Student: The target is a phage protein from Streptomycetaceae, with this sequence: MSLGTAHVSRALDVARDWKPPRDLPSERRSSFSIELARAQVWAGLMDDAFESLKAARRVAPQHTREHPWAREDTATLRRLKRADAEELTAFAAWIGAV

The starting binder is a nanobody, numbered sequentially along its chain: QVQLVESGGGLVQAGGSLRLSCAASGSTSSILLIGWYRQAPGKQRELVAVIFSSGGTLYADSVEGRSTISSDNAKNTVYLQLSSLKPEDTAVYYCNALARGSGGYYYYEEYWGQGTQVTVSS

This is the structural model for those sequences.
């Protein structure tokens, strides 16, 4: 049983370090990071998932803000992180996750 | 629990093409991603391509431009189309699934198929 432990699939490791080509539209590059975050949440990798959501925002803030997966996963991360997580709380307010 | 069965391997001449299939069964709705890996004799297993449940894809540099990963969700099958094959592509190809485990939303498990041999002759 691996609840947020470091046994990360090799595919998730490679995807975390891979950057989409810069000549793709920013919405497509953001969507990659949003999709990666979804898989990371499902795998219990909460810190990695939040980094991926922040990457999506850096690339295409409006696209990320409007994306239902990004909002859902942000809300999930808030519920799972019981400790004070100031940055996550601010991100959740920004994306409209309750 | 997920079971994976690869097929489509075989002997092909350099420059040729093959389509590998990875048929998934069991708790397939819990799959987060499917990856193709390969292992040549005397080498470590290496990632080839990944498809996420959302449809996103990622390719290793060694096969970029020569491979396409895709899915047919109605058949619970993921395909790896290999083209412009070279002798160095000779390997056993494995599919791997990362899936949500039986311990709840925050547990994951990896499942591996038994592999399919691809041999590229010159």

Tutor: Every structure and every effect on binding we discuss is a computational prediction, not a measurement.

Student: Predict the consequence of the binder mutation Leu32→Trp for target engagement.

Tutor: Weaker engagement is predicted. Leu32, in CDR1, rests against target Ala39, whereas the tryptophan variant cannot be placed on the target with confidence. The large ring may not fit there.

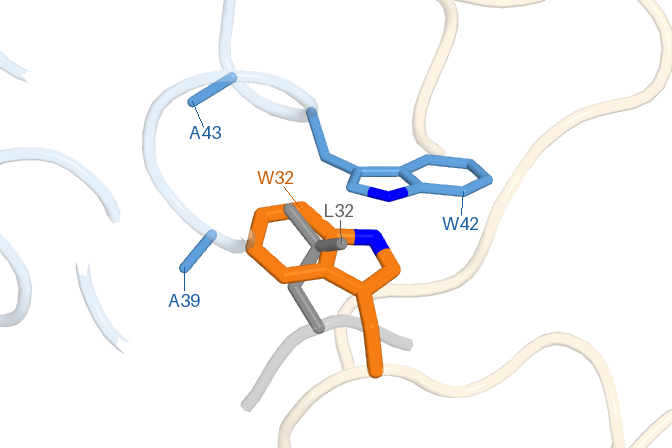
Leu32→Trp near target Ala39, Trp42 and Ala43, with the old side chain gray, the new one orange and target residues blue. These views use one predicted model apiece and draw its polar contacts as dashes; the discussion ignores those that don't recur across predictions.

Student: So if I introduce Leu33→Phe instead, does binding go down?

Tutor: Yes, it is predicted to drop. This CDR1 leucine only grazes target Leu12, yet with phenylalanine no reliable binding arrangement emerges. A light contact need not mean there is room for an aromatic ring.

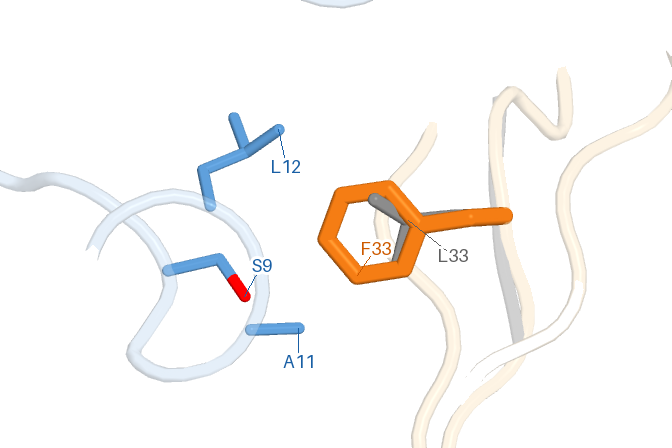
Leu33→Phe, overlaid on the earlier design's pose, near target Ser9, Ala11 and Leu12.

Student: If Leu33→Ala + Phe52→Ile were made, would you call the result a stronger or weaker binder?

Tutor: Weaker, by prediction. Phe52, in CDR2, lies against target Phe32 and Leu36, and the variant has no dependable placement. Shrinking two hydrophobic side chains plausibly removes useful packing, though neither mutation can be blamed alone. The starting design remains the parent sequence.

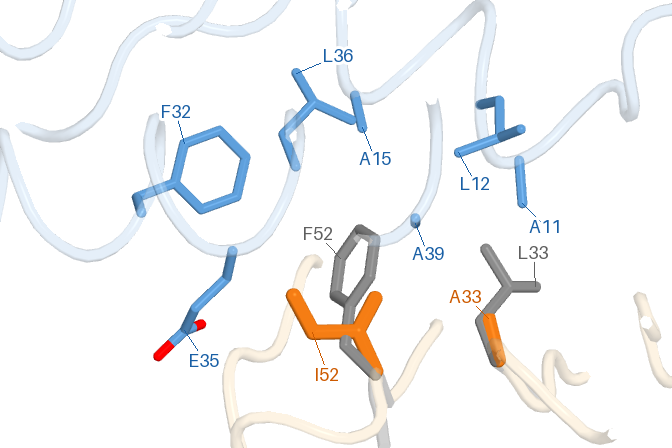
Leu33→Ala + Phe52→Ile, overlaid on the earlier design's pose, near target Leu12, Phe32 and Leu36.

Student: Tell me whether Tyr106→His leaves binding better or worse than with the parent sequence.

Tutor: Better, as modelled, so it is carried forward. In CDR3, Tyr106 sits against target Thr76, while histidine just brushes target Trp42. Binder Leu32 also gains contact with target Arg38. Since histidine touches so little, the benefit may be indirect.

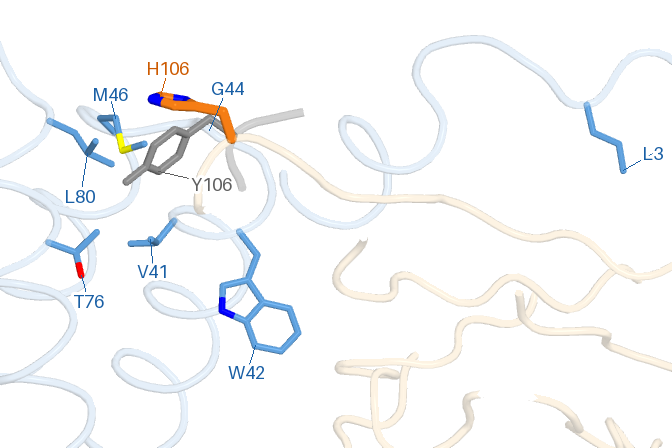
Tyr106→His with target residues including Trp42 and Thr76.

Student: Relative to this new parent sequence, would Leu33→Ile + Gly104→Tyr be expected to raise or lower binding?

Tutor: Lower it, most likely. Binder Leu33 lightly touches target Leu12 and Ala39, and Gly104, in CDR3, has no consistent partner. The variant's position on the target is uncertain, so contacts cannot tell us which mutation is responsible.

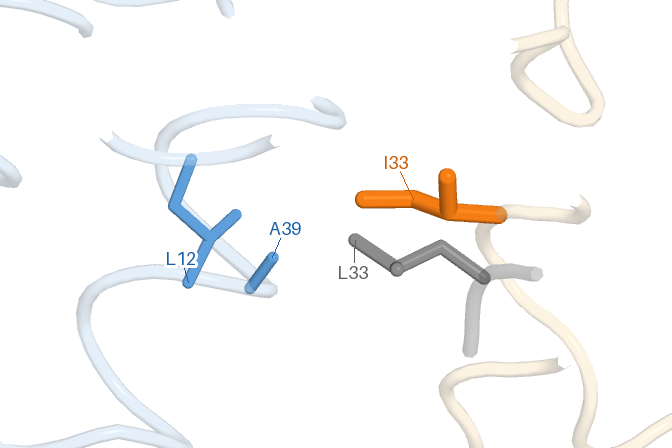
The Leu33→Ile mutation beside target Leu12 and Ala39.

Student: Should Ser54→Ala be avoided?

Tutor: No, it greatly boosts predicted binding and joins the parent sequence. Ser54, in CDR2, hydrogen-bonds to target Glu35. Alanine gives up that bond and packs against target Glu35 and Trp69, and the binder shifts. Its Leu33 now settles onto target Ala11 and Leu12, and its framework Tyr37 meets target Arg10. Meanwhile, binder Leu32 leaves target Arg38, and binder Arg45 leaves target Leu3 and His7.

A hydrogen bond must repay the cost of stripping water from its partners. Here a small nonpolar group may suit the spot better and let the whole interface seat more favorably.

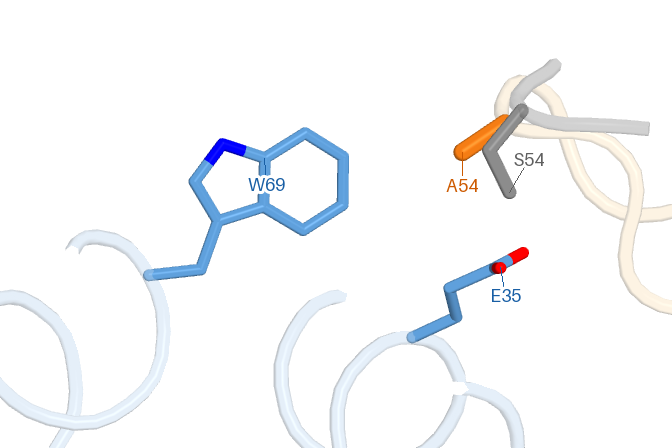
Ser54→Ala beside target Glu35 and Trp69.

Student: What would Leu33→Ile on its own now do to target engagement?

Tutor: Much weaker engagement is predicted. Isoleucine keeps target Leu12 but trades Ala11 for Ala39, and binder Tyr59 loses its backbone hydrogen bond to target Trp18. The two side chains are the same size, so shape is the likely cause: isoleucine branches closer to the backbone.

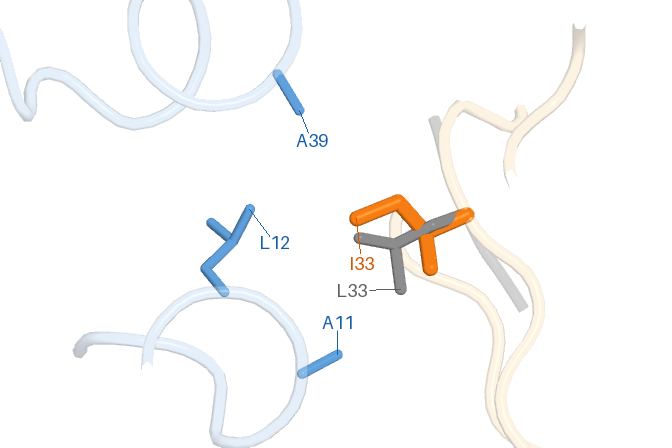
Leu33→Ile with target Ala11, Leu12 and Ala39.

Student: If I introduce His106→Gly + Tyr107→Asp, does binding go down?

Tutor: No, it is predicted to go up, and both CDR3 mutations enter the parent sequence. Glycine sheds histidine's packing against target Gly44 and Met46 but keeps the backbone-to-backbone hydrogen bond with target Trp42. Tyr107 has a backbone hydrogen bond to that same tryptophan, which aspartate only skims. Elsewhere, binder Phe52 gains target Ala39.

The local losses do not explain an improvement. The loop may sit more comfortably with smaller residues, but neither mutation can take the credit alone.

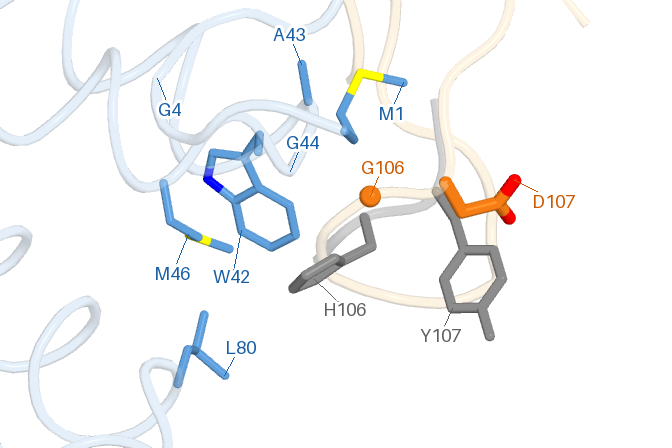
His106→Gly + Tyr107→Asp near target Trp42, Gly44 and Met46.

Student: Would Tyr108→Met make a stronger or weaker binder?

Tutor: Neither; predicted binding is comparable, so tyrosine stays. This CDR3 residue contacts target Val8 and Ala43. Methionine keeps Ala43 and reaches target His7 and Trp42 in place of Val8, while binder Val50 loses target Ala11. The gains and losses seem to cancel.

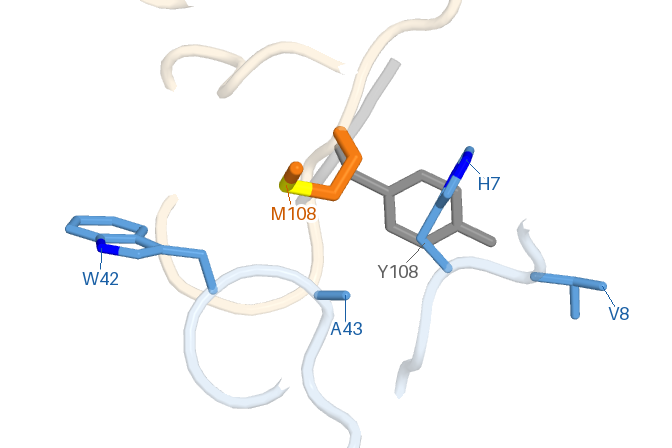
Tyr108→Met among target His7, Val8, Trp42 and Ala43.

Student: Does Leu58→Arg leave binding better or worse than with the parent sequence?

Tutor: Far worse, as computed. Leu58, in CDR2, nestles into a hydrophobic patch of target Val14, Ala15, Trp18 and Phe32. Arginine keeps the two aromatics and reaches target Pro20, but abandons Val14 and Ala15. Binder Leu33 and Val50 lose target Ala11, and binder Tyr59 loses its bond to Trp18. New contacts from binder Leu47 to target Ala11 and Trp18, and from binder Ala60 to Trp18, do not compensate. A charged group is probably a poor match for this greasy surface.

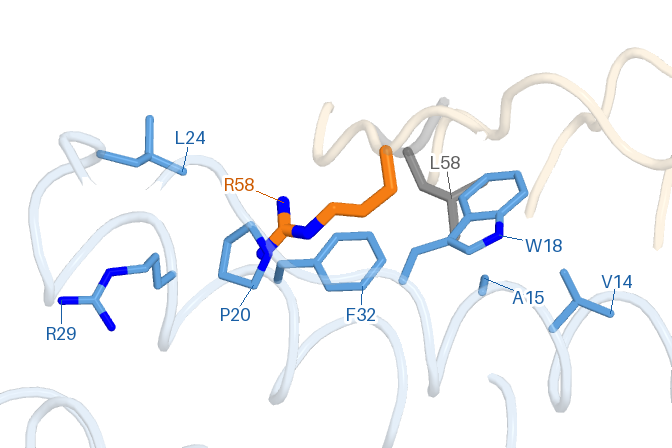
Leu58→Arg with target Val14, Ala15, Trp18, Pro20 and Phe32.

Student: Would Gly56→Arg be expected to raise or lower binding?

Tutor: Neither; it would likely leave binding unchanged, and glycine is retained. In CDR2, arginine preserves glycine's backbone hydrogen bond to target Glu35, adds a salt bridge to it, and lies along target Arg28, Ser31, Phe32 and Glu35. Binder Gly55 also gains a backbone bond to Glu35, and binder Leu98 meets target Val8. However, the new positive charge sits close to that of Arg28, and repulsion may offset the gains.

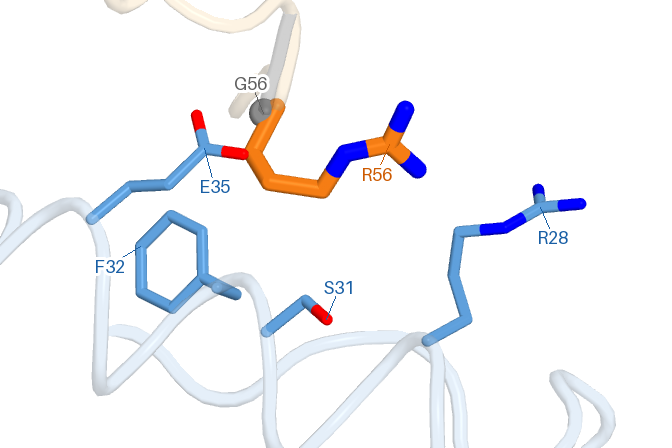
Gly56→Arg beside target Arg28, Ser31, Phe32 and Glu35.

Student: Should Tyr105→Trp be avoided?

Tutor: Yes, predicted binding drops. At this CDR3 position, both rings touch target Val41, Trp42, Thr76 and Leu80, so the contacts do not explain the difference. The bulkier ring may simply fit that surface less well.

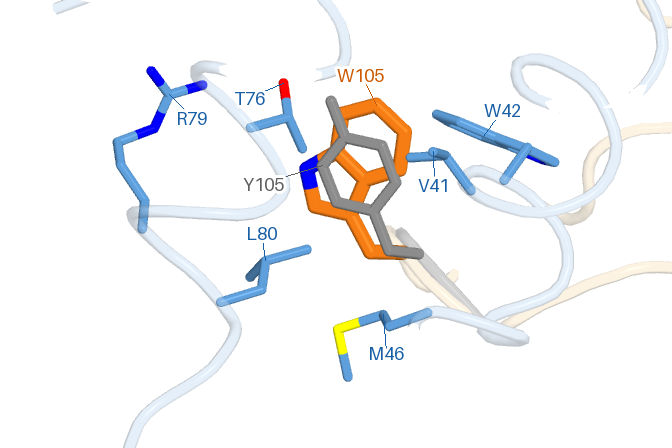
Tyr105→Trp against target Val41, Trp42, Thr76 and Leu80.

Student: Predict how Gly55→Pro affects target engagement.

Tutor: I would expect weaker engagement. Either residue makes only glancing contact with target Glu35, but with proline, binder Leu58 loses target Val14. Proline restricts the backbone and may distort CDR2 enough to disturb nearby packing.

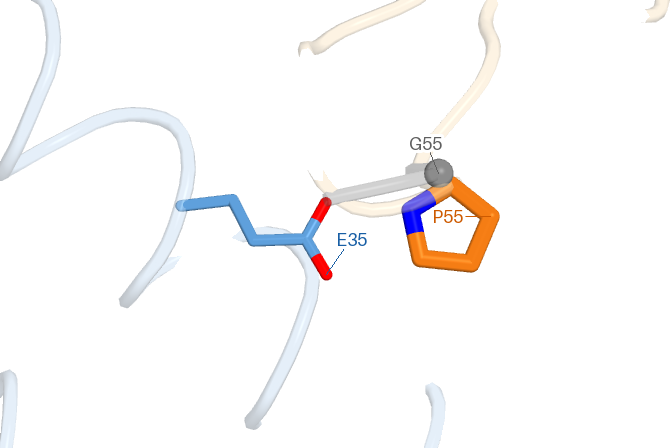
Gly55→Pro next to target Glu35.

Student: So if I introduce Leu58→Ile, does binding go down?

Tutor: Yes, modelled binding falls. Isoleucine holds on to target Ala15, Trp18 and Phe32 but misses Val14. Binder Phe52 also loses target Glu35, and the backbone bond from binder Tyr59 to target Trp18 disappears. Being hydrophobic is apparently not enough here; leucine's shape seems to matter too.

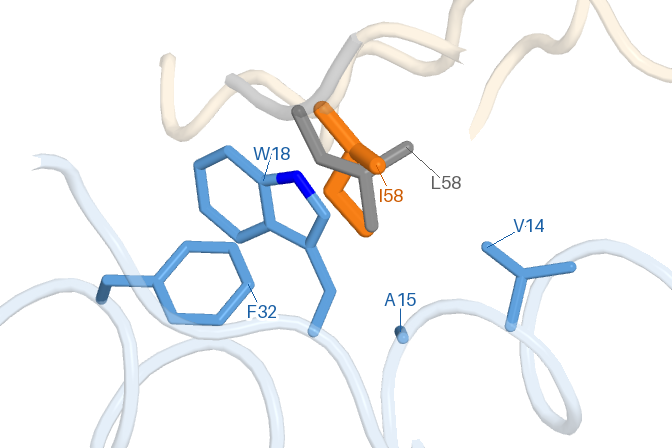
Leu58→Ile among target Val14, Ala15, Trp18 and Phe32.

Student: With Gly55→Leu, would you call the variant a stronger or weaker binder?

Tutor: Weaker, according to the prediction. A faint contact with target Glu35 becomes a backbone hydrogen bond, which does not account for a decline. Since proline also fares worse, this turn may depend on a backbone shape that glycine adopts most easily.

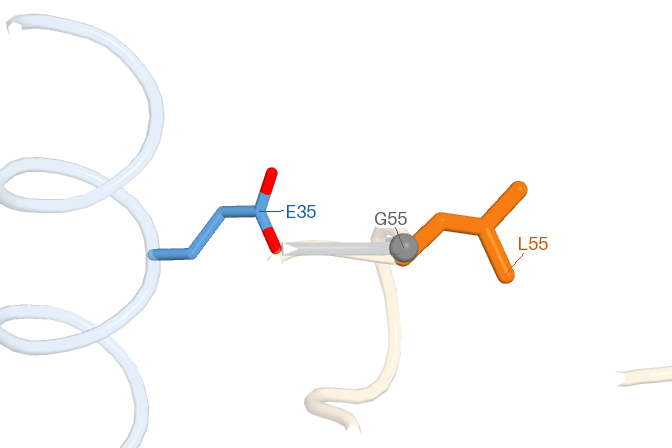
Gly55→Leu next to target Glu35.

Student: Tell me whether Phe52→Thr + Tyr108→Gln binds better or worse than the parent sequence.

Tutor: It is predicted to bind much worse. Binder Phe52 spans target Phe32, Glu35, Leu36 and Ala39, while threonine offers just a hydrogen bond to Glu35. Glutamine keeps target Ala43 but loses Val8, and binder Leu33 comes away from target Ala11. Replacing two rings with smaller polar groups probably costs too much nonpolar packing, though their shares cannot be separated.

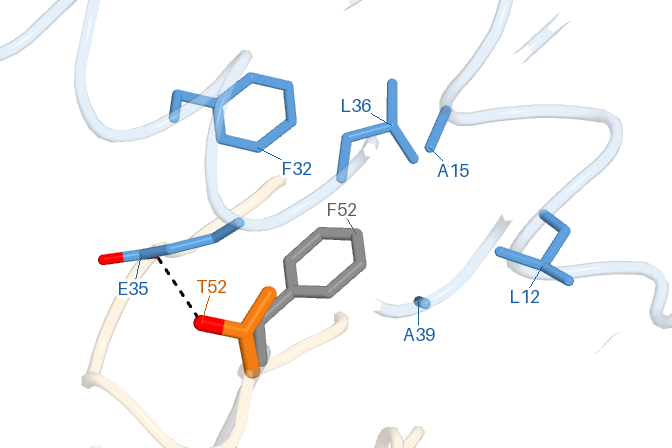
The Phe52→Thr mutation with target Phe32, Glu35, Leu36 and Ala39.

Student: Relative to the parent sequence, would you expect Tyr105→Thr to raise or lower binding?

Tutor: Lower it, most likely. Tyrosine lies against target Val41, Trp42, Thr76 and Leu80, whereas threonine loses Thr76 and scarcely reaches target Val41, Trp42, Gly44 and Leu80. With tryptophan also worse, tyrosine looks the best sized of the three.

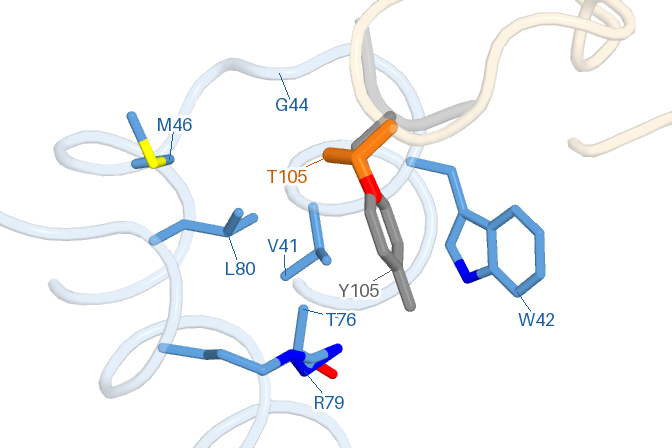
Tyr105→Thr near target Val41, Trp42, Gly44, Thr76 and Leu80.

Student: Which design comes out best overall?

Tutor: The one carrying Ser54→Ala + Tyr106→Gly + Tyr107→Asp, with position 106 having passed through histidine. Its predicted binding is far better than the starting design's, and its interface is modelled with confidence.

Its sequence is: QVQLVESGGGLVQAGGSLRLSCAASGSTSSILLIGWYRQAPGKQRELVAVIFSAGGTLYADSVEGRSTISSDNAKNTVYLQLSSLKPEDTAVYYCNALARGSGGYGDYEEYWGQGTQVTVSS

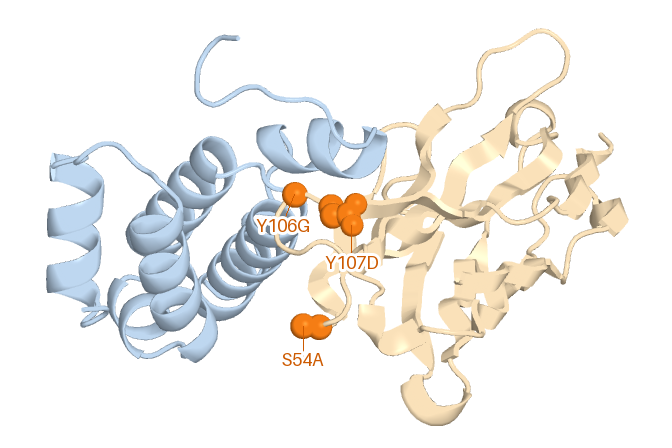
The whole final complex, with the target pale blue, the binder pale orange and side chains that differ from the start as orange spheres.

Student: What does this target want from a binder?

Tutor: The predictions favor closely fitted hydrophobic side chains over its largely helical surface. In CDR2, that means Leu58 on target Val14, Ala15, Trp18 and Phe32, the Phe52 ring across target Phe32, Glu35, Leu36 and Ala39, and a small nonpolar Ala54 by target Glu35 and Trp69. In CDR1, Leu32 covers target Ala39 and Trp42, and Leu33 covers target Ala11 and Leu12. Binder Tyr37, Leu47 and Val50 add support along target Arg10, Ala11 and Val14.

In CDR3, they favor Tyr105 against target Val41, Trp42, Thr76 and Leu80, followed by the Gly106 and Asp107 pair, while position 108 accepts tyrosine or methionine. Backbone hydrogen bonds link binder Gly56, Tyr59 and Gly106 to target Glu35, Trp18 and Trp42, respectively.

The predictions argue against large rings at binder positions 32 and 33, isoleucine at 33 or 58, arginine at 58, replacing Gly55, resizing Tyr105, and making 52 and 108 polar together. An added hydrogen bond or salt bridge does not guarantee better predicted binding here; a matching nonpolar shape appears to count for more.